Interviewer: The target is an archaeal DUF1579 domain-containing protein: MVNAESTINRLTGEWSVSMKFSMEGGVAKGRGTAVGRSIALGRGVQFVLKGNLEGIGTYEDNSLVAYDAEEDTICLFTVTSMGVVHTRTGRYEGGDTLVMRWSGRLRGRPAEEEITVSLFSEDAFAIRQVVRVDGTITTIGEYQYQRSGHGVLEEPVPTFA

The starting binder is a nanobody, numbered sequentially along its chain: QVQLQESGGGSVQAGGSLRLSCVASGSFLGFYSVDWYRQAPGKQRELVAGIKTNGDTNYGDFVKGRFTISRDNAKNTVYLQMDSLKPEDTAVYYCAAELEFEGTLSNKYWGHGTQVTVSS

The two are predicted to dock like this:
Amino acid sequence: MVNAESTINRLTGEWSVSMKFSMEGGVAKGRGTAVGRSIALGRGVQFVLKGNLEGIGTYEDNSLVAYDAEEDTICLFTVTSMGVVHTRTGRYEGGDTLVMRWSGRLRGRPAEEEITVSLFSEDAFAIRQVVRVDGTITTIGEYQYQRSGHGVLEEPVPTFA
Amino acid sequence: QVQLQESGGGSVQAGGSLRLSCVASGSFLGFYSVDWYRQAPGKQRELVAGIKTNGDTNYGDFVKGRFTISRDNAKNTVYLQMDSLKPEDTAVYYCAAELEFEGTLSNKYWGHGTQVTVSS
Repeated sequence: MVNAESTINRLTGEWSVSMKFSMEGGVAKGRGTAVGRSIALGRGVQFVLKGNLEGIGTYEDNSLVAYDAEEDTICLFTVTSMGVVHTRTGRYEGGDTLVMRWSGRLRGRPAEEEITVSLFSEDAFAIRQVVRVDGTITTIGEYQYQRSGHGVLEEPVPTFA
Repeated sequence: QVQLQESGGGSVQAGGSLRLSCVASGSFLGFYSVDWYRQAPGKQRELVAGIKTNGDTNYGDFVKGRFTISRDNAKNTVYLQMDSLKPEDTAVYYCAAELEFEGTLSNKYWGHGTQVTVSS
């Protein structure tokens, strides 16, 4: 049975990531590693990304994601090294996709964010982030995650589990 | 972390011209909104000109068409061309940069400043 909580828990483990941010000033690319940790006895995941964006520098992203069954709502709280502090929410629409949104203000102007998590397998997923400011897309973030050390020829060495 | 270095300051007669440069290292300045500020002794720091990552520019009211901000991403540099200089333009000029990322701005990073002196 696939449900919101079991889908969220697929983020656990160690990951490598490639990142691409398409912005008005151009494209920033990066790489990093991430660790998803089961928290609250399996009720949520803490997901921590550490990486580097070419032309920008060190990038870190700390997230908590869980399902609020009473409200039928996926909640994603994120703090980034770039100053994002957002709670994003959405409903689980079935399958291998999580969609969450935030709306508020950025630099004093109305803004919206859409985060789509697409789970391709136990070993791969992607995140697409669309940021709109005053109705205009200003950023498209694309993250490609691959589970670390899952190759036939090598066993993962635990570092954060 | 971006690091900014201004150059091109100096002394010039009223009516003359100077071009200030703000060169970045450690980061690609094309992802940053860049402003020029100035501060004269005993006065508050004030915005002179700004250029956003999309190329949009803005100027302080006192500029009145005399200054032009521009960007050369191949040289990782932002320029302030200052024409028709007046003694009132005498100040230390600073460049400042904010990363435009995910619809938000980073902390502002400052250069150390360059002196401009305009004599009558």

Designer: The structures and outcomes here are computed rather than measured, so experiments could disagree.

Interviewer: Suppose E100R, F101Y and L105Y enter the binder's CDR3. What happens to binding?

Designer: It is predicted to weaken. R100 removes a like-charge pairing with target E24, but the pose shifts. Y101 loses F101's contacts with target M23, L53, I56 and Y59, while Y105 leaves target R107 for V84 and L106. A hydroxyl may suit that greasy patch around binder position 101 poorly, though no mutation is isolated.

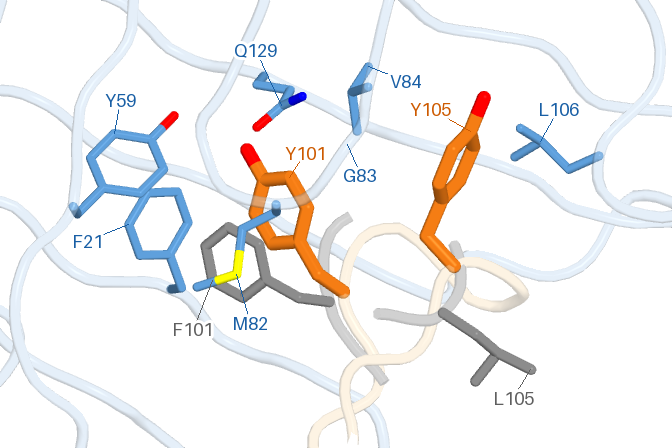
F101Y and L105Y near target F21, M82, V84 and L106, with old side chains gray, new ones orange and target residues blue. Throughout, dashed lines are the polar contacts of just the one model drawn; the text counts only contacts that most of the models share.

Interviewer: Would swapping the starting design for a G30S, D56R, E102M candidate improve it?

Designer: No, the prediction is a lateral change. Binder position 30 still just grazes target G25, and position 56 stays out of contact. M102 trades hydrogen bonds to target Y59 and Q129 for packing that extends to V131 and T139, perhaps an even exchange.

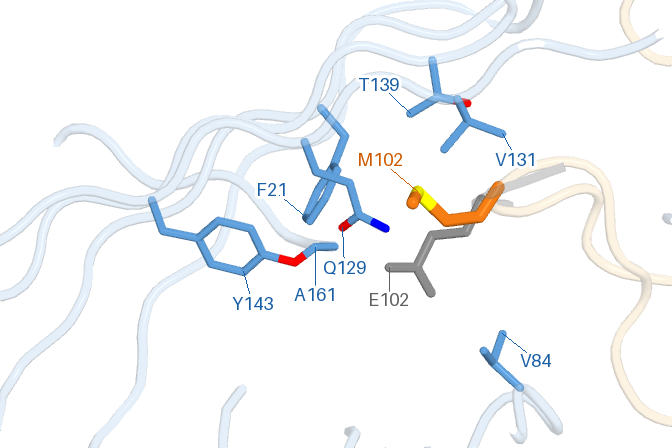
E102M among target F21, Q129, V131 and T139.

Interviewer: Could N107R, in CDR3, weaken the interaction?

Designer: Unlikely; predicted binding stays similar. Neither side chain makes lasting contact with the target in this pose.

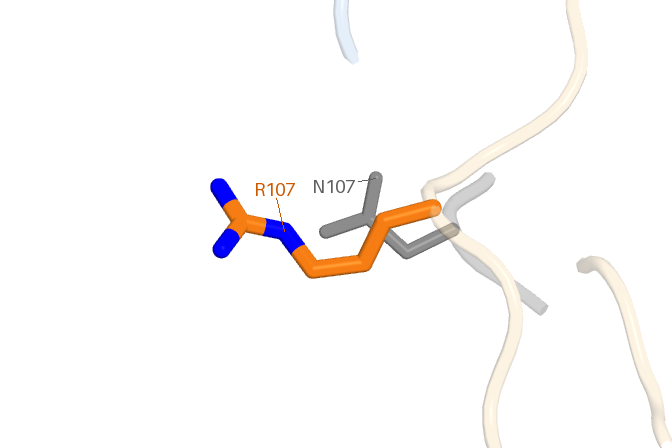
N107R, with no target residue near enough to draw.

Interviewer: What consequence do G30F and E102K have?

Designer: Predicted binding becomes far weaker. The candidate has no reliable placement, so its contacts can't explain why. Lysine reverses the charge where binder E102 hydrogen-bonded to target Y59 and Q129, and phenylalanine adds bulk near target G25. Either could be responsible.

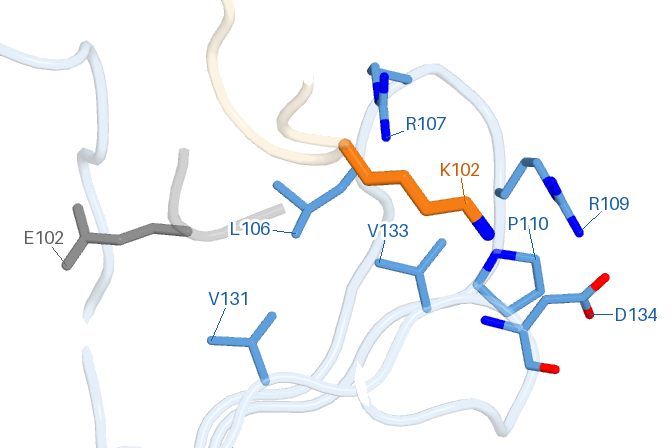
E102K laid onto the earlier design's pose, near target L106, R107, R109 and V133.

Interviewer: Suppose someone swaps in S27L, in CDR1. Is that an upgrade?

Designer: Yes, a predicted upgrade, making this the best design so far. Serine skimmed target G55 and I56, and leucine only skims G55, which explains little. Over in CDR3, however, binder S106 now rests against target M82 and hydrogen-bonds to its backbone, so the benefit may be indirect.

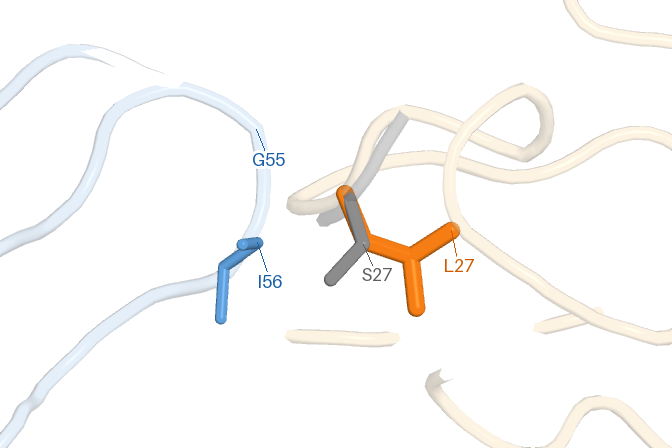
S27L beside target G55 and I56.

Interviewer: What happens if we add E102L and T104Y to that design?

Designer: Modelled binding gets weaker. Y104 gains a hydrogen bond to target H86 and packing with V84 and L106. But L102, now against target F21 and T139, cannot hydrogen-bond to Q129, and binder S106 loses its hold on target M82. The losses apparently outweigh the gains.

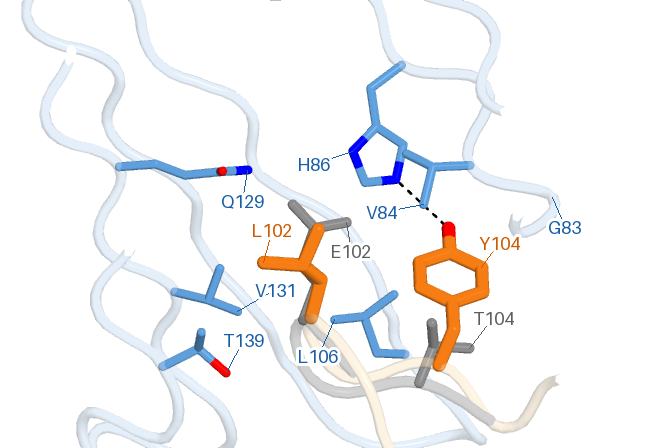
E102L and T104Y near target V84, H86, L106 and Q129.

Interviewer: Suppose Y32R is introduced into CDR1. How does binding respond?

Designer: It is expected to weaken sharply. Tyrosine only brushed target G55 and I56, and arginine gains a hydrogen bond to G55's backbone. Yet binder E102 switches from target Q129 to Y59, and binder S106 loses its bond to target M82. The tyrosine may help support the binding loops.

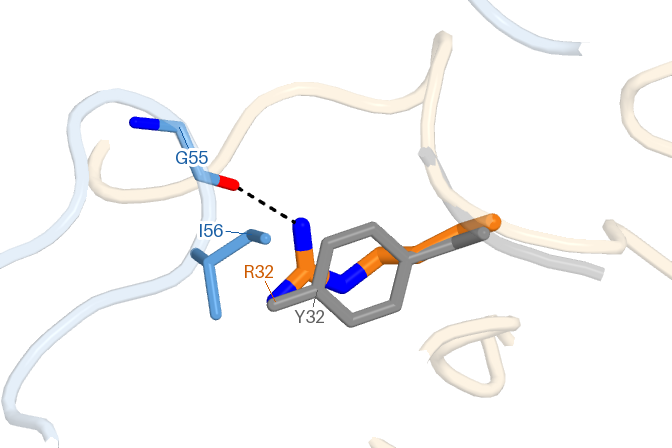
Y32R beside target G55 and I56.

Interviewer: Would a G30L, N107R candidate improve on the best design so far?

Designer: Yes, it is a predicted improvement, and both mutations carry forward. L30 only grazes target G25 and G26. Binder N107 had come within light touch of the target, and the longer arginine now hydrogen-bonds to target S81 and the T58 backbone while lying against M82, though binder S106 loses its backbone bond there. N107R alone made little difference earlier, so its value may depend on L27 or L30.

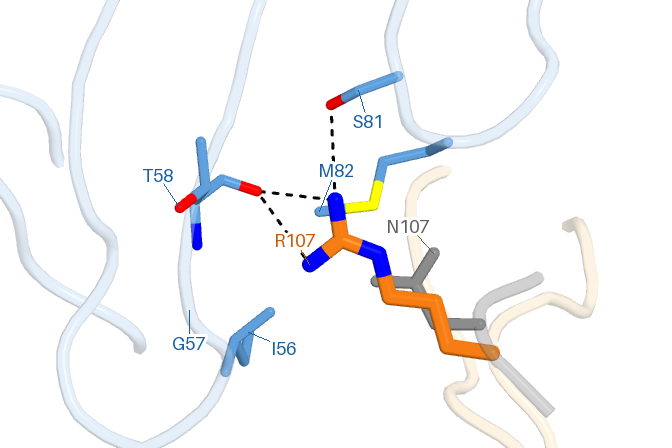
N107R near target T58, S81 and M82.

Interviewer: Could L30T, E102M and G103Q weaken the interaction?

Designer: Yes, they likely do. T30 gains a hydrogen bond to target G25's backbone, and Q103 meets target V84 and L106. However, M102 forfeits the bond to target Q129, binder F101 loses target L53 and Y59, and binder L105 leaves target R107. The new contacts seem not to repay that unseating of CDR3.

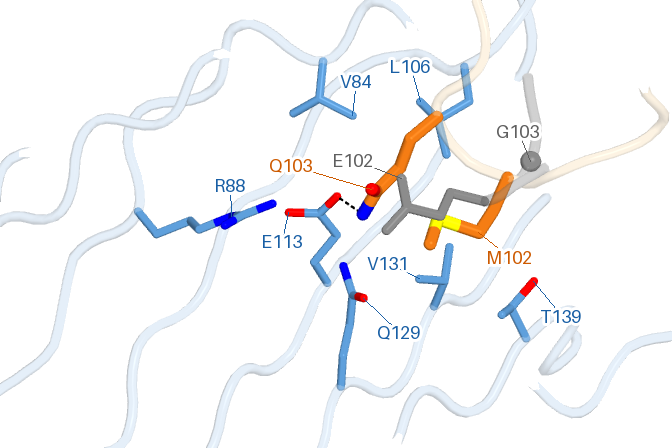
E102M and G103Q near target V84, L106, Q129 and V131.

Interviewer: What do F28H, F31I and G103D do to binding?

Designer: Predicted binding becomes much weaker, with no dependable pose. Binder F28 lay against target E54 and G55, and binder F31 covered target M23, G26, V27, A28 and I56. Isoleucine may cover that surface less well than a flat ring, but blame can't be assigned among these mutations.

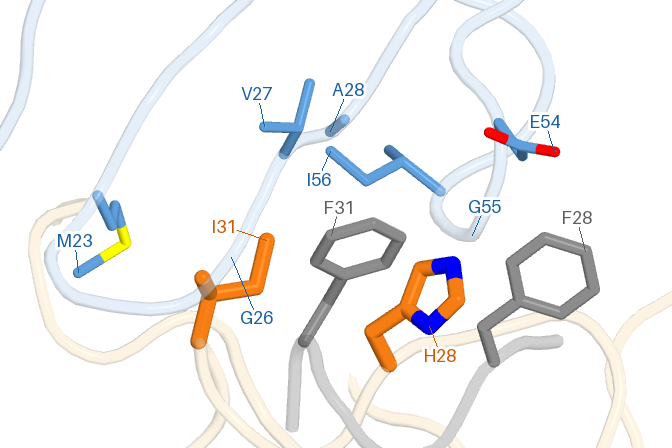
F31I and F28H near target M23, V27, A28, G55 and I56.

Interviewer: Suppose someone swaps in F28K and E102Q. Would that be an upgrade?

Designer: No, more of a wash in the predictions. K28 loses target E54 but keeps the backbone-to-backbone hydrogen bond with G55, which needs no particular side chain. Q102 preserves the bond to target Q129, suggesting a negative charge is unnecessary there. Neither is kept from this candidate.

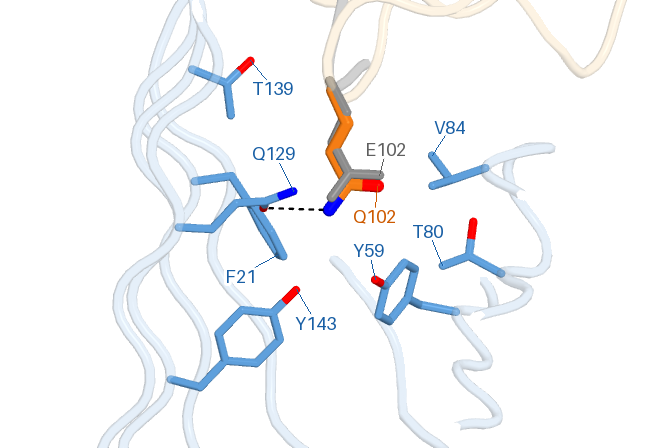
E102Q near target F21, Y59 and Q129.

Interviewer: What happens if we go with F31Y, F101L and G103L?

Designer: Predicted binding gets far weaker, and no trustworthy pose emerges. Binder F31 and F101 both contacted target M23 and I56, with F101 also reaching F21, L53, Y59 and M82. Adding a hydroxyl to one and shrinking the other could spoil that hydrophobic fit, though L103 may also contribute.

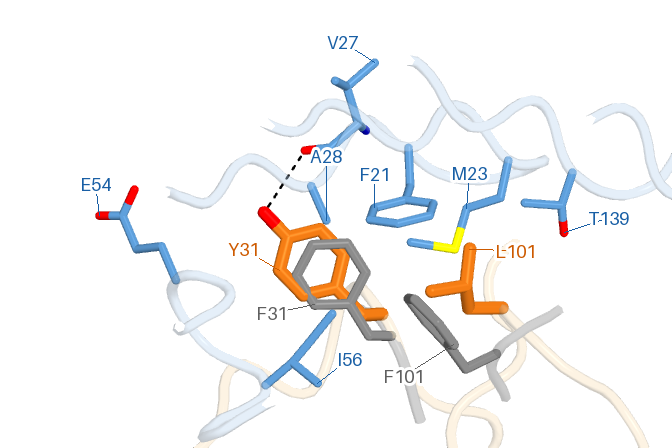
F31Y and F101L near target F21, M23, V27 and I56.

Interviewer: Suppose E102Q, G103Y and T104V are introduced together. What would binding do?

Designer: It would likely improve, and this becomes the best design so far. Where glycine made only glancing contact, Y103 spreads across target L106, R107, R109, V133 and T138 and hydrogen-bonds to R109. Q102 keeps the bond to target Q129 and adds F21, while V104 touches only lightly. Tyrosine is a plausible contributor, since its ring can lie along nonpolar stretches of side chains while its hydroxyl bonds, but it isn't isolated here.

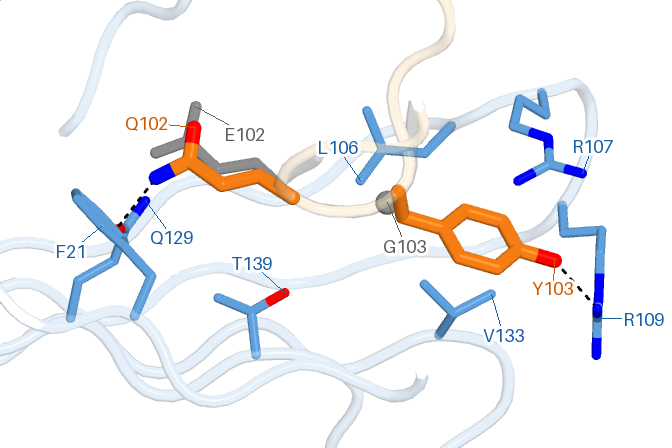
E102Q and G103Y near target F21, L106, R109, Q129 and V133.

Interviewer: Would switching to a Q102M, Y103G, R107D candidate be an improvement?

Designer: No, it is a large predicted setback. M102 keeps packing but loses the hydrogen bond to target Q129, and G103 gives up the ring's broad contact. Binder D107, short and negative, loses the bonds to target T58 and S81. These losses probably add up.

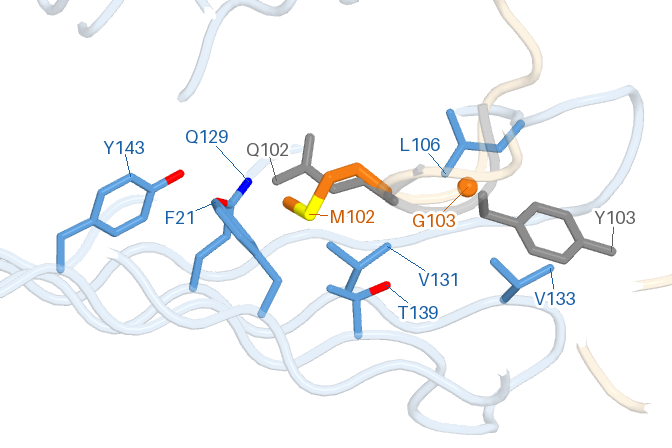
Q102M and Y103G near target F21, L106, Q129 and V133.

Interviewer: Could L105G weaken the interaction?

Designer: Yes, it is predicted to weaken it greatly. Leucine leaned on target R107, whereas glycine holds no contact. Binder Y103 also loses target R107 and V133, and binder F101 loses target Y59. The leucine probably braces CDR3 so its neighbors stay seated.

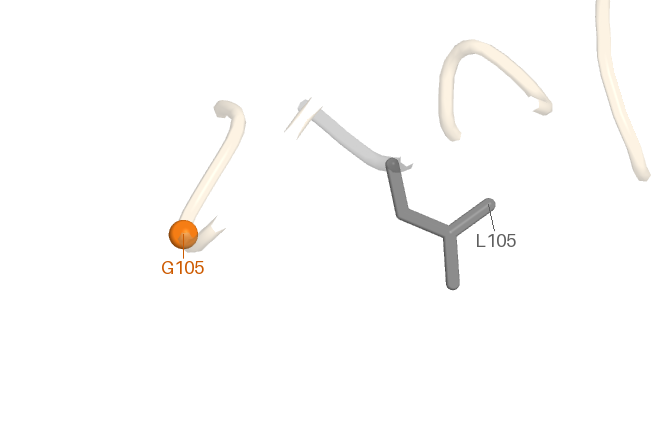
L105G, with the old binder laid onto the new pose and no target residue near enough to draw.

Interviewer: What consequence do F28Q and Y103I have?

Designer: Computed binding becomes far weaker, leaving no credible pose to inspect. Isoleucine can neither match Y103's spread nor hydrogen-bond to target R109. Since binder position 28 tolerated lysine earlier, Y103I is the likelier cause, though F28Q isn't cleared.

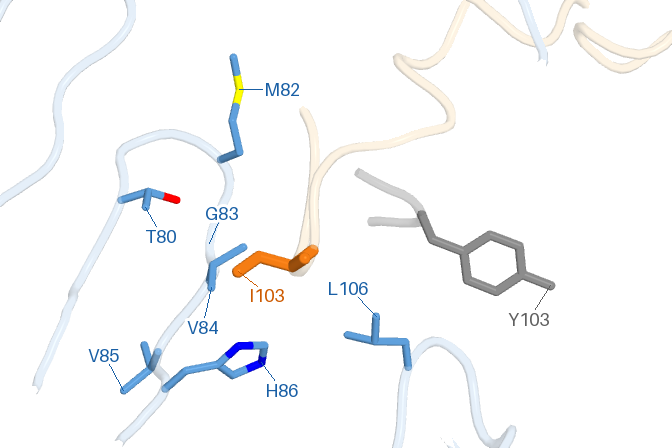
Y103I laid onto the earlier design's pose, near target M82, V84, H86 and L106.

Interviewer: Suppose someone swaps in Y103W. Is that an upgrade?

Designer: No, a predicted downgrade. Tryptophan retains target L106, R107 and V133 but loses T138 and R109, including the hydrogen bond. The binder's R107 also trades its bond to target S81 for one to I56's backbone. Tyrosine's shape and hydroxyl seem to matter more than sheer size.

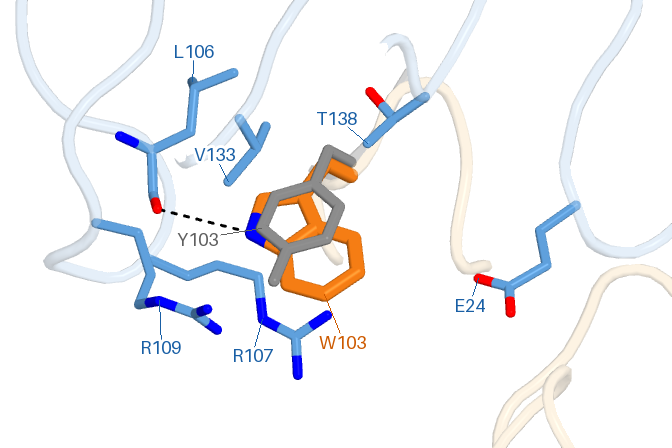
Y103W near target L106, R107, R109, V133 and T138.

Interviewer: What happens if we go with S106G?

Designer: Binding is predicted to get weaker. Serine's contact with target M82 disappears, and the neighboring binder R107 loses target T58, S81 and M82. Glycine's flexibility may leave the arginine poorly positioned.

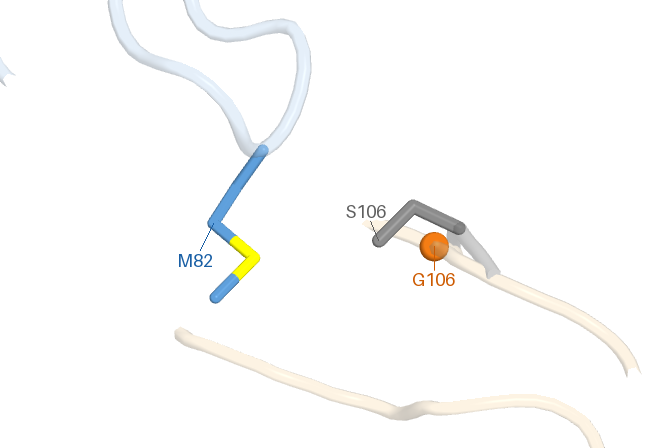
S106G beside target M82.

Interviewer: Which design comes out best overall?

Designer: The one carrying S27L, G30L, E102Q, G103Y, T104V and N107R. Its predicted binding is far better than the start's, with moderate confidence in the modelled interface.

Its sequence is: QVQLQESGGGSVQAGGSLRLSCVASGLFLLFYSVDWYRQAPGKQRELVAGIKTNGDTNYGDFVKGRFTISRDNAKNTVYLQMDSLKPEDTAVYYCAAELEFQYVLSRKYWGHGTQVTVSS

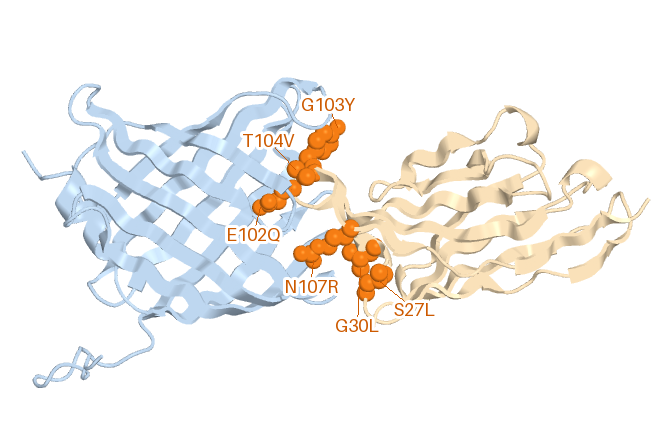
The whole final complex, with the target pale blue, the binder pale orange and side chains that differ from the start as orange spheres.

Interviewer: What does this target want from a binder?

Designer: The predictions favor phenylalanines at binder positions 31 and 101, covering the hydrophobic surface around target M23 and I56, although neither was changed alone. They favor a hydrogen-bonding side chain such as glutamine at 102 for target Q129, tyrosine at 103 for the patch around target L106 and R109, and arginine at 107 for target T58 and S81. Binder L105 and S106 appear to hold these in place, while position 28 bonds to target G55 through its backbone.

They disfavor glycine at binder 105 or 106, tryptophan at 103 and arginine at 32. They also caution against gaining a local contact at the price of dislodging the rest of CDR3.